# Mutating a nanobody against bacterial thioredoxin

Target, bacterial thioredoxin: MATTFTDQNFKEETQTGNVVIDMYADWCGPCKMMAPIYDELAAKHEGKVKMGKLNVDENNQTPEMFGVTGIPTIVFLKDGQPVGQVVGFQSKDALEGKLKEYFGV

Starting nanobody (numbered sequentially, not by an antibody scheme): QVQLVESGGGLVQAGGTLKLSCAASGSKFSDLDAAWYRQAPGKQRELVASIFMDDRTEYADSVKGRFTISKDNAENTLYLRMNSLKPEDTAVYYCKAYRHSPFVVSFYWGQGTQVTVSS

The predicted pose of the binder on its target:
């Protein structure tokens, strides 16, 4: 199960280590299609990558910080620094590839 | 690129009426889901009302019965008619739009328009 990020906890929860943020909304069709894939990967990489989600209808500051204007958007952070970003639905293989590329997992 | 520009804010006495407008360019409101949000000083931005491409509407409980969201496809403009205004309605009001596609939903914000309700 993925961690819940908000505008209030974002900095505290993402300062160190390998972090992934799925920016989504409950009504977003492509987000819903990706959710089971994302949750599976979050469980698989637990302990090595902190994979969480942020609802863009409830949190407007964090998406603006990363220039997000489309969902789903996956942001990859290493030790608090952005290392990559992908926009739109991503297959399991595509997300696994990014996790390996950015974090070596 | 979709751009949204709000207007129609201002100072109004409690019990009064205002009509906010949001003009869109780069897309038509007939192709978008749209909403009004508001943000009072020191508070988080909150949903006020939504209008979907199928013209279904939804309202926050705090404004239901007082506010009406609508759109005019000919003028490509989203509206929020606000009746029976209260000091608690004082906020910056923002227009938001969503464009759906098979793999991504894009969203866009306006710059906001100030509404101040005096008691």

All structures and outcomes here are computed predictions, not experimental measurements.

## V104P

V104, in the binder's CDR3, rests against target G70, I71 and G88. The V104P variant's predicted grip on the target is looser than before, so the starting design remains the current lead.

P104 trades those contacts for target V87. Next door, binder F103 loses its backbone hydrogen bond and packing with target F89, a loss that small gains elsewhere apparently don't cover. Proline restricts the backbone, and probably bends this stretch out of alignment.

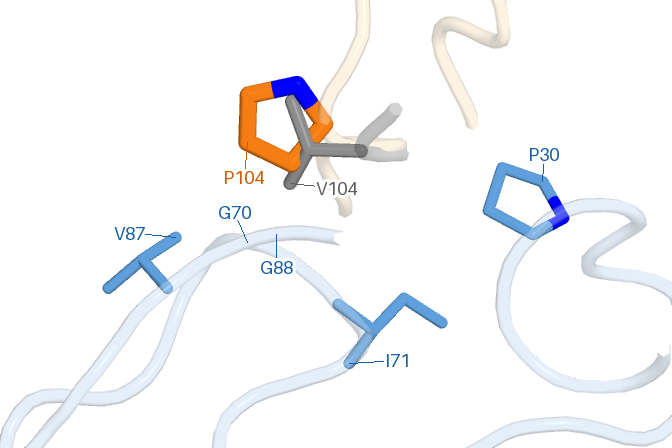
V104P near target G70, I71, V87 and G88, with the old side chain gray, the new one orange and target residues blue. Only one of the repeated predictions is pictured each time, with dashes for its possible hydrogen bonds; the description keeps to bonds found in a majority of the models.

## F107L

Binder F107, also in CDR3, lies against target V56, V68, T69, G70 and I71, with a backbone hydrogen bond to T69. The F107L variant should bind more tightly than the current lead, and takes its place.

L107 keeps the hydrogen bond but packs only against T69 and I71. Leucine may fit this spot more comfortably than a rigid ring, despite touching less of the target.

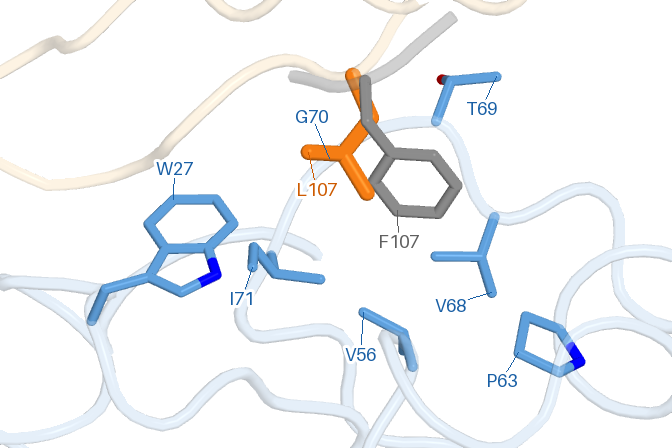
F107L beside target V56, V68, T69, G70 and I71.

## F29V + F103Y + S106F

Binder F29, in CDR1, has no lasting target contact. F103 touches target M33 and F89 and bonds to the F89 backbone, while S106 grazes T69 and G70. Together these mutations don't appreciably move predicted binding, and are not kept.

Each new residue behaves much like the one it replaces, which fits the flat result.

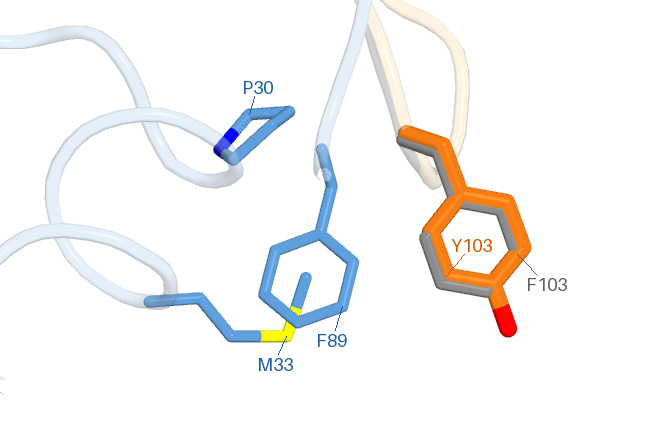
F103Y near target P30, M33 and F89.

## F103Y

Now only binder F103, the partner of target M33 and F89, changes. The modelled grip is about as tight as before, so the F107L design stays the current lead.

Y103 preserves both the packing and the backbone hydrogen bond. Its added hydroxyl finds no partner on the target and seems to make little difference.

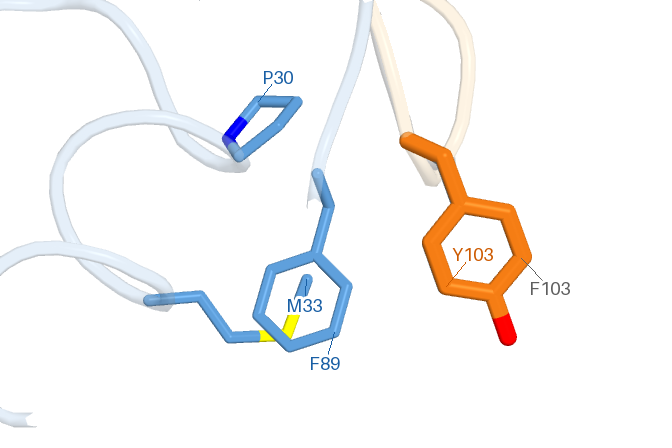
F103Y alone, with target P30, M33 and F89.

## F29V + Y98D + F103Y

The same F29 and F103 mutations are joined by one at binder Y98, a CDR3 residue leaning on target W27. This variant should bind more tightly than the current lead, and all three mutations carry forward.

D98 still touches W27, V29 stays off the target and Y103 keeps its contacts, while binder V104 loses touch with I71. None of that explains the gain. Y98D is the likeliest cause, since the other two have appeared in neutral variants, but it is not tested alone here.

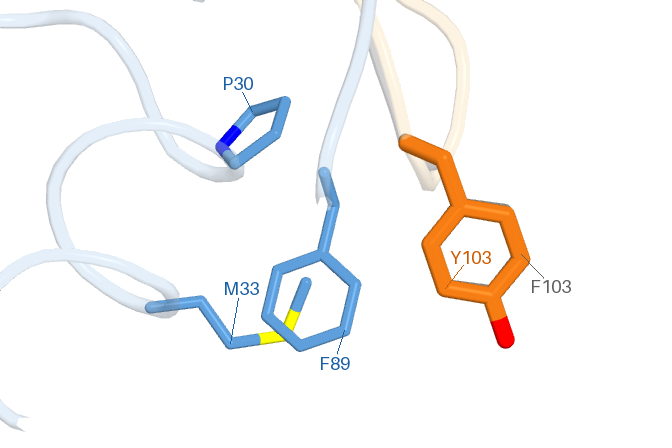
F103Y, from the triple mutant, beside target P30, M33 and F89.

## A34L + R99E + S101T + S106F

Binder A34 in CDR1 and R99 in CDR3 make no consistent target contact. S101 brushes target P30, and S106 brushes T69 and G70. The combination improves predicted binding and becomes the current lead.

The new side chains remain just as peripheral. Binder V104 regains target I71, and framework R45 leaves target N60. The mutations may help the loop settle into its bound shape, but none can be credited individually.

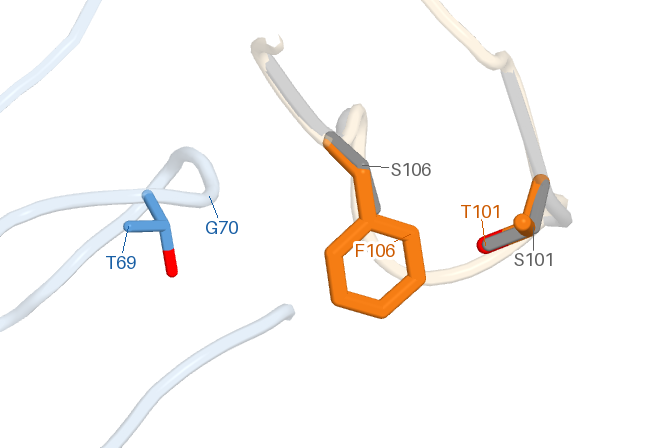
S106F and S101T, with target T69 and G70.

## D98E + H100Y + L107D

Binder D98 and H100 both contact target W27, while L107 touches I71 and bonds to the T69 backbone. The predicted grip is far looser than before, and the variant is discarded.

It has no reliable placement on the target, so there are no new contacts to interpret. Putting a charge beside hydrophobic I71 is plausibly costly, but disturbing both neighbours of W27 could matter too.

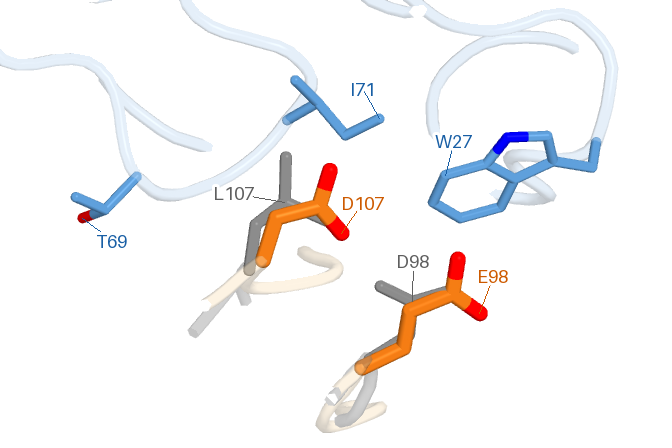
L107D and D98E, with target W27, T69 and I71.

## D98T + Y103L + V105T + F106H

Binder V105 nestles against target W27, C28 and P30 and bonds to the I71 backbone. D98 touches W27, Y103 pairs with F89, and F106 skims T69 and G70. This variant should bind less tightly than the current lead, which stays.

T98, L103 and H106 keep the old contacts. T105 holds the backbone bond and touches W27 and I71, but loses C28 and P30, and binder V104 slips off I71. Threonine has valine's shape with a hydroxyl replacing a methyl, which may suit this nonpolar patch poorly, though the other mutations could share the blame.

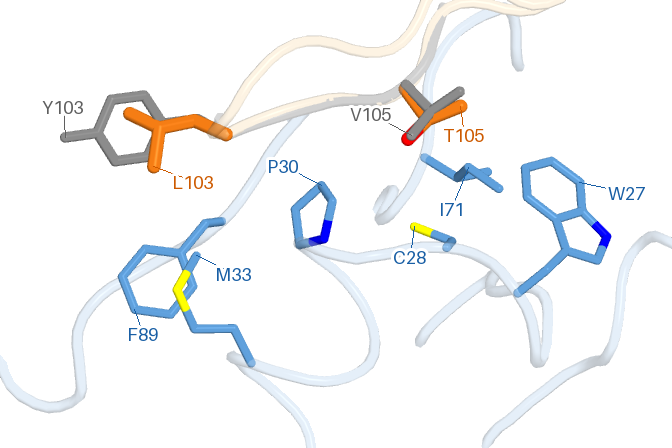
V105T and Y103L near target W27, C28, P30, I71 and F89.

## V29F + D98Y + Y103D

Binder V29 is off the interface, D98 meets target W27, and Y103 lies against F89. Changing all three severely impairs predicted binding, so nothing is kept.

F29 stays clear of the target. Y98 leaves W27 and hydrogen bonds to target D57, which also forms a salt bridge with binder K96. D103 retains the backbone bond but no longer packs against F89. The new polar contacts apparently can't make up for losing D98, placing an acid beside F89, or both.

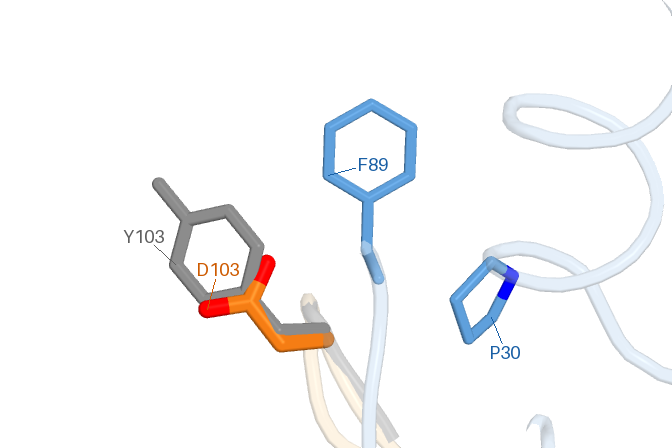
Y103D with target P30 and F89.

## T101S + Y103F + F106S + L107F

These mutations all restore starting residues. Binder T101 and F106 only skirt the target, while Y103 holds F89 and L107 holds T69 and I71. The expected grip is looser than before, and the current lead stands.

S101 and S106 remain marginal, F103 adds target M33, and F107 spreads across W27, T69, G70 and I71, while binder V104 loses I71. L107F is the natural suspect given the earlier result there, although this variant doesn't isolate it.

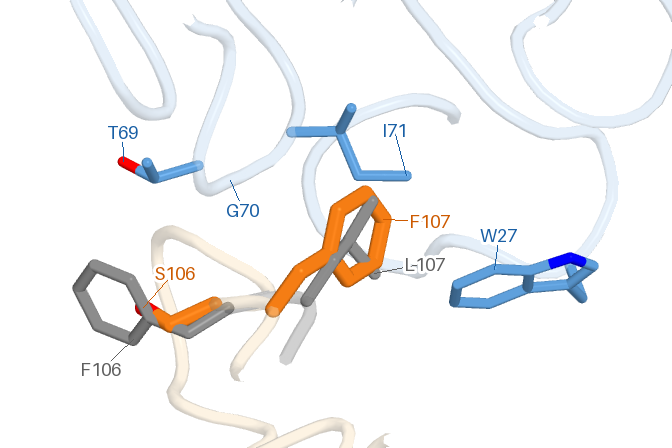
L107F and F106S beside target W27, T69, G70 and I71.

## Y103I

Binder Y103 meets target F89 through both side-chain packing and a backbone hydrogen bond. The Y103I variant should bind about as well as the current lead, and is not adopted.

I103 maintains both interactions, so an aromatic ring appears unnecessary here.

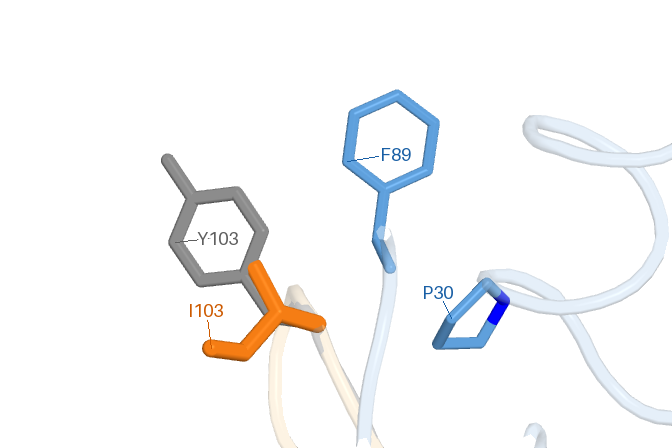
Y103I next to target P30 and F89.

## L107F

This time binder L107, which touches target I71 and bonds to the T69 backbone, is mutated alone. L107F greatly impairs predicted binding, so leucine stays.

F107 keeps the hydrogen bond and contacts T69, G70 and I71. The contacts don't explain so large a drop, but the direction matches the earlier F107L result. The ring may be too bulky or rigid for the loop to sit well.

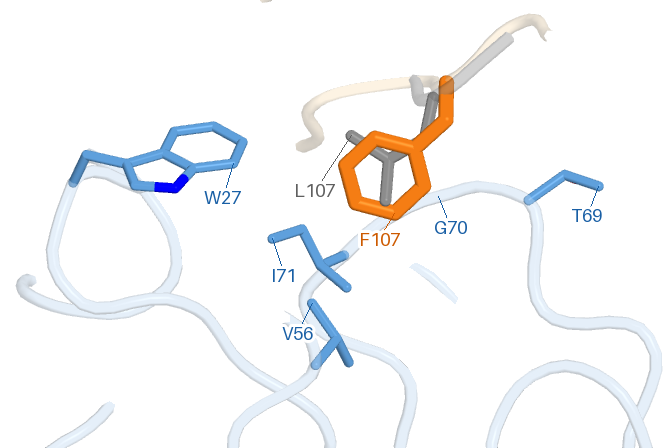
L107F among target W27, V56, T69, G70 and I71.

## D98V + Y103L + L107W

Binder D98, Y103 and L107 rest against target W27, F89 and I71, respectively. The variant's computed grip is looser than before, and it is set aside.

V98 loses steady contact with the target, while L103 keeps F89. W107 retains its backbone bond and covers V56, V68, T69, G70 and I71, and binder F106 settles against G70. Broader coverage again fails to pay off, though the cost could come from position 98 as well as from the bulky tryptophan.

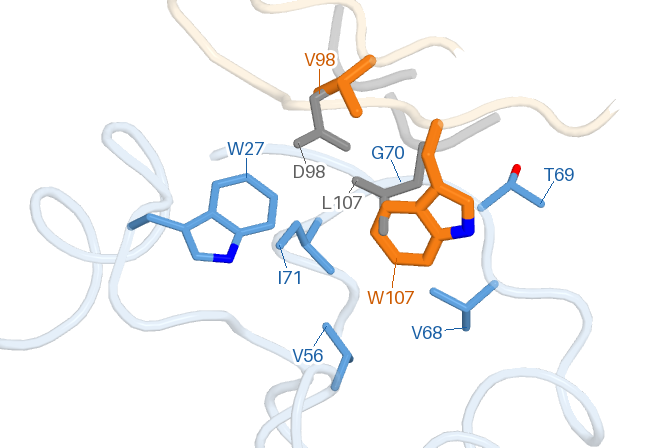
L107W and D98V with target W27, V56, V68, T69, G70 and I71.

## V105M

Binder V105 sits against target W27, C28 and P30, with its backbone bonded to I71. The V105M variant should bind less tightly than the current lead, so valine is retained.

M105 keeps the bond and touches C28 and I71, but gives up W27 and P30. Binder H100 also comes off W27, while K96 gains a salt bridge to target D57. The longer side chain probably disrupts the close fit around W27.

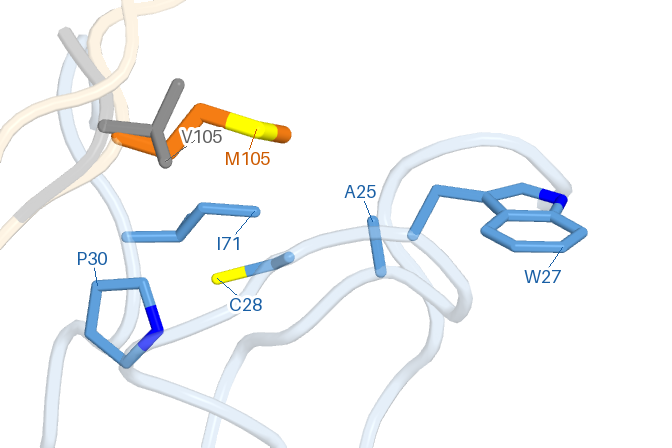
V105M near target W27, C28, P30 and I71.

## Y103R

Binder Y103 lays its ring against target F89 and bonds to that residue's backbone. Y103R leaves predicted binding essentially unmoved, and the current lead is unchanged.

R103 loses the packing but keeps the backbone pairing and adds a side-chain hydrogen bond to the F89 backbone. That exchange may roughly balance, or the backbone pairing may simply matter most here.

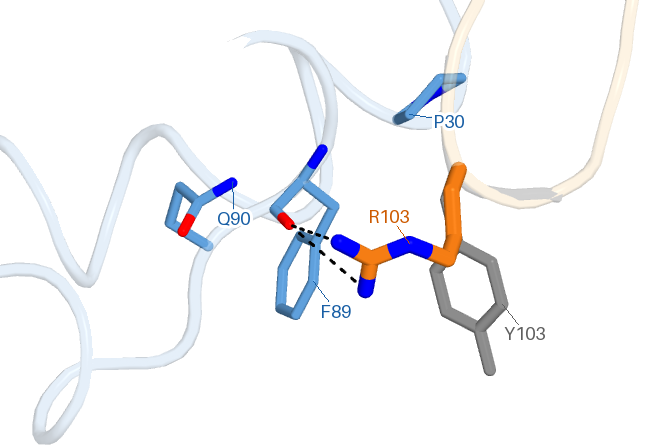
Y103R beside target P30, F89 and Q90.

## D98M

Binder D98 lies next to target W27. The D98M variant's modelled grip is looser than before, so aspartate stays.

M98 still touches W27, but binder L107 loses target I71. Touching W27 evidently isn't enough. Aspartate's short length or its charge may help hold CDR3 in shape, though the contacts don't reveal which.

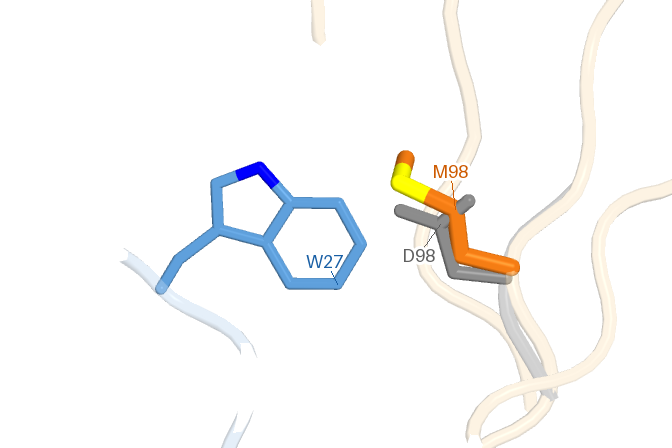
D98M with target W27.

## L107V

Binder L107 reaches target I71 with its side chain and bonds to T69 through its backbone. The L107V variant should bind less tightly than the current lead, and is dropped.

V107 keeps only the backbone bond. Valine is probably too short to reach I71, so with phenylalanine also disfavored, this site seems to want an intermediate size.

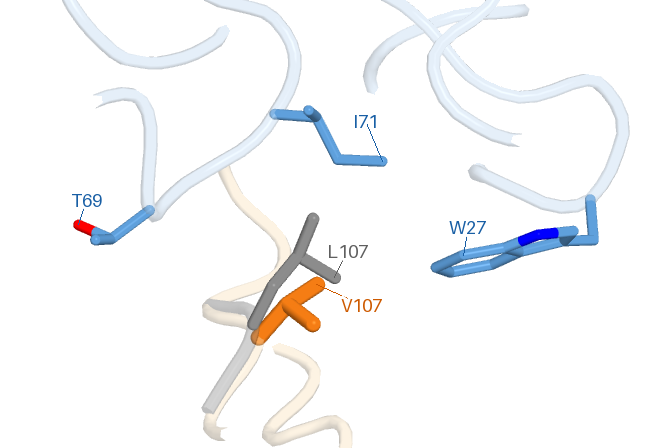
L107V near target W27, T69 and I71.

## What this target wants from a binder

The best design overall carries F29V + A34L + Y98D + R99E + S101T + F103Y + S106F + F107L. It is predicted to bind far better than the starting nanobody, with a confidently modelled interface.

Final sequence: QVQLVESGGGLVQAGGTLKLSCAASGSKVSDLDLAWYRQAPGKQRELVASIFMDDRTEYADSVKGRFTISKDNAENTLYLRMNSLKPEDTAVYYCKADEHTPYVVFLYWGQGTQVTVSS

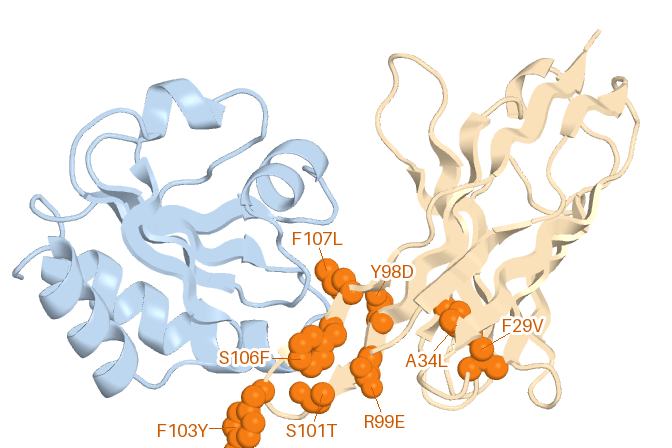
The final complex, with the target pale blue, the binder pale orange and side chains that differ from the start as orange spheres.

The predictions favor a CDR3 that pairs its backbone with the target's, joining binder 103 to target F89, 105 to I71 and 107 to T69. Along that stretch they favor modestly sized hydrophobic side chains: V104 against G70, I71 and G88, V105 against W27, C28 and P30, and L107 against I71. Binder D98 and H100 also meet target W27. Aspartate is the best supported choice at 98, while H100 is never changed alone.

Position 103 is more forgiving, with phenylalanine, isoleucine and arginine each comparable to tyrosine. The mutations at 29, 34, 99, 101 and 106 make little or no contact, and their individual value is unresolved.

The predictions argue against proline at 104, methionine at 98 or 105, and phenylalanine or valine at 107. Aspartate at 103 or 107, threonine at 105 and tryptophan at 107 also look risky, but appear only in combinations. Extra contacts are a poor guide here, since neither wider coverage from 107 nor a salt bridge to target D57 comes with better predicted binding.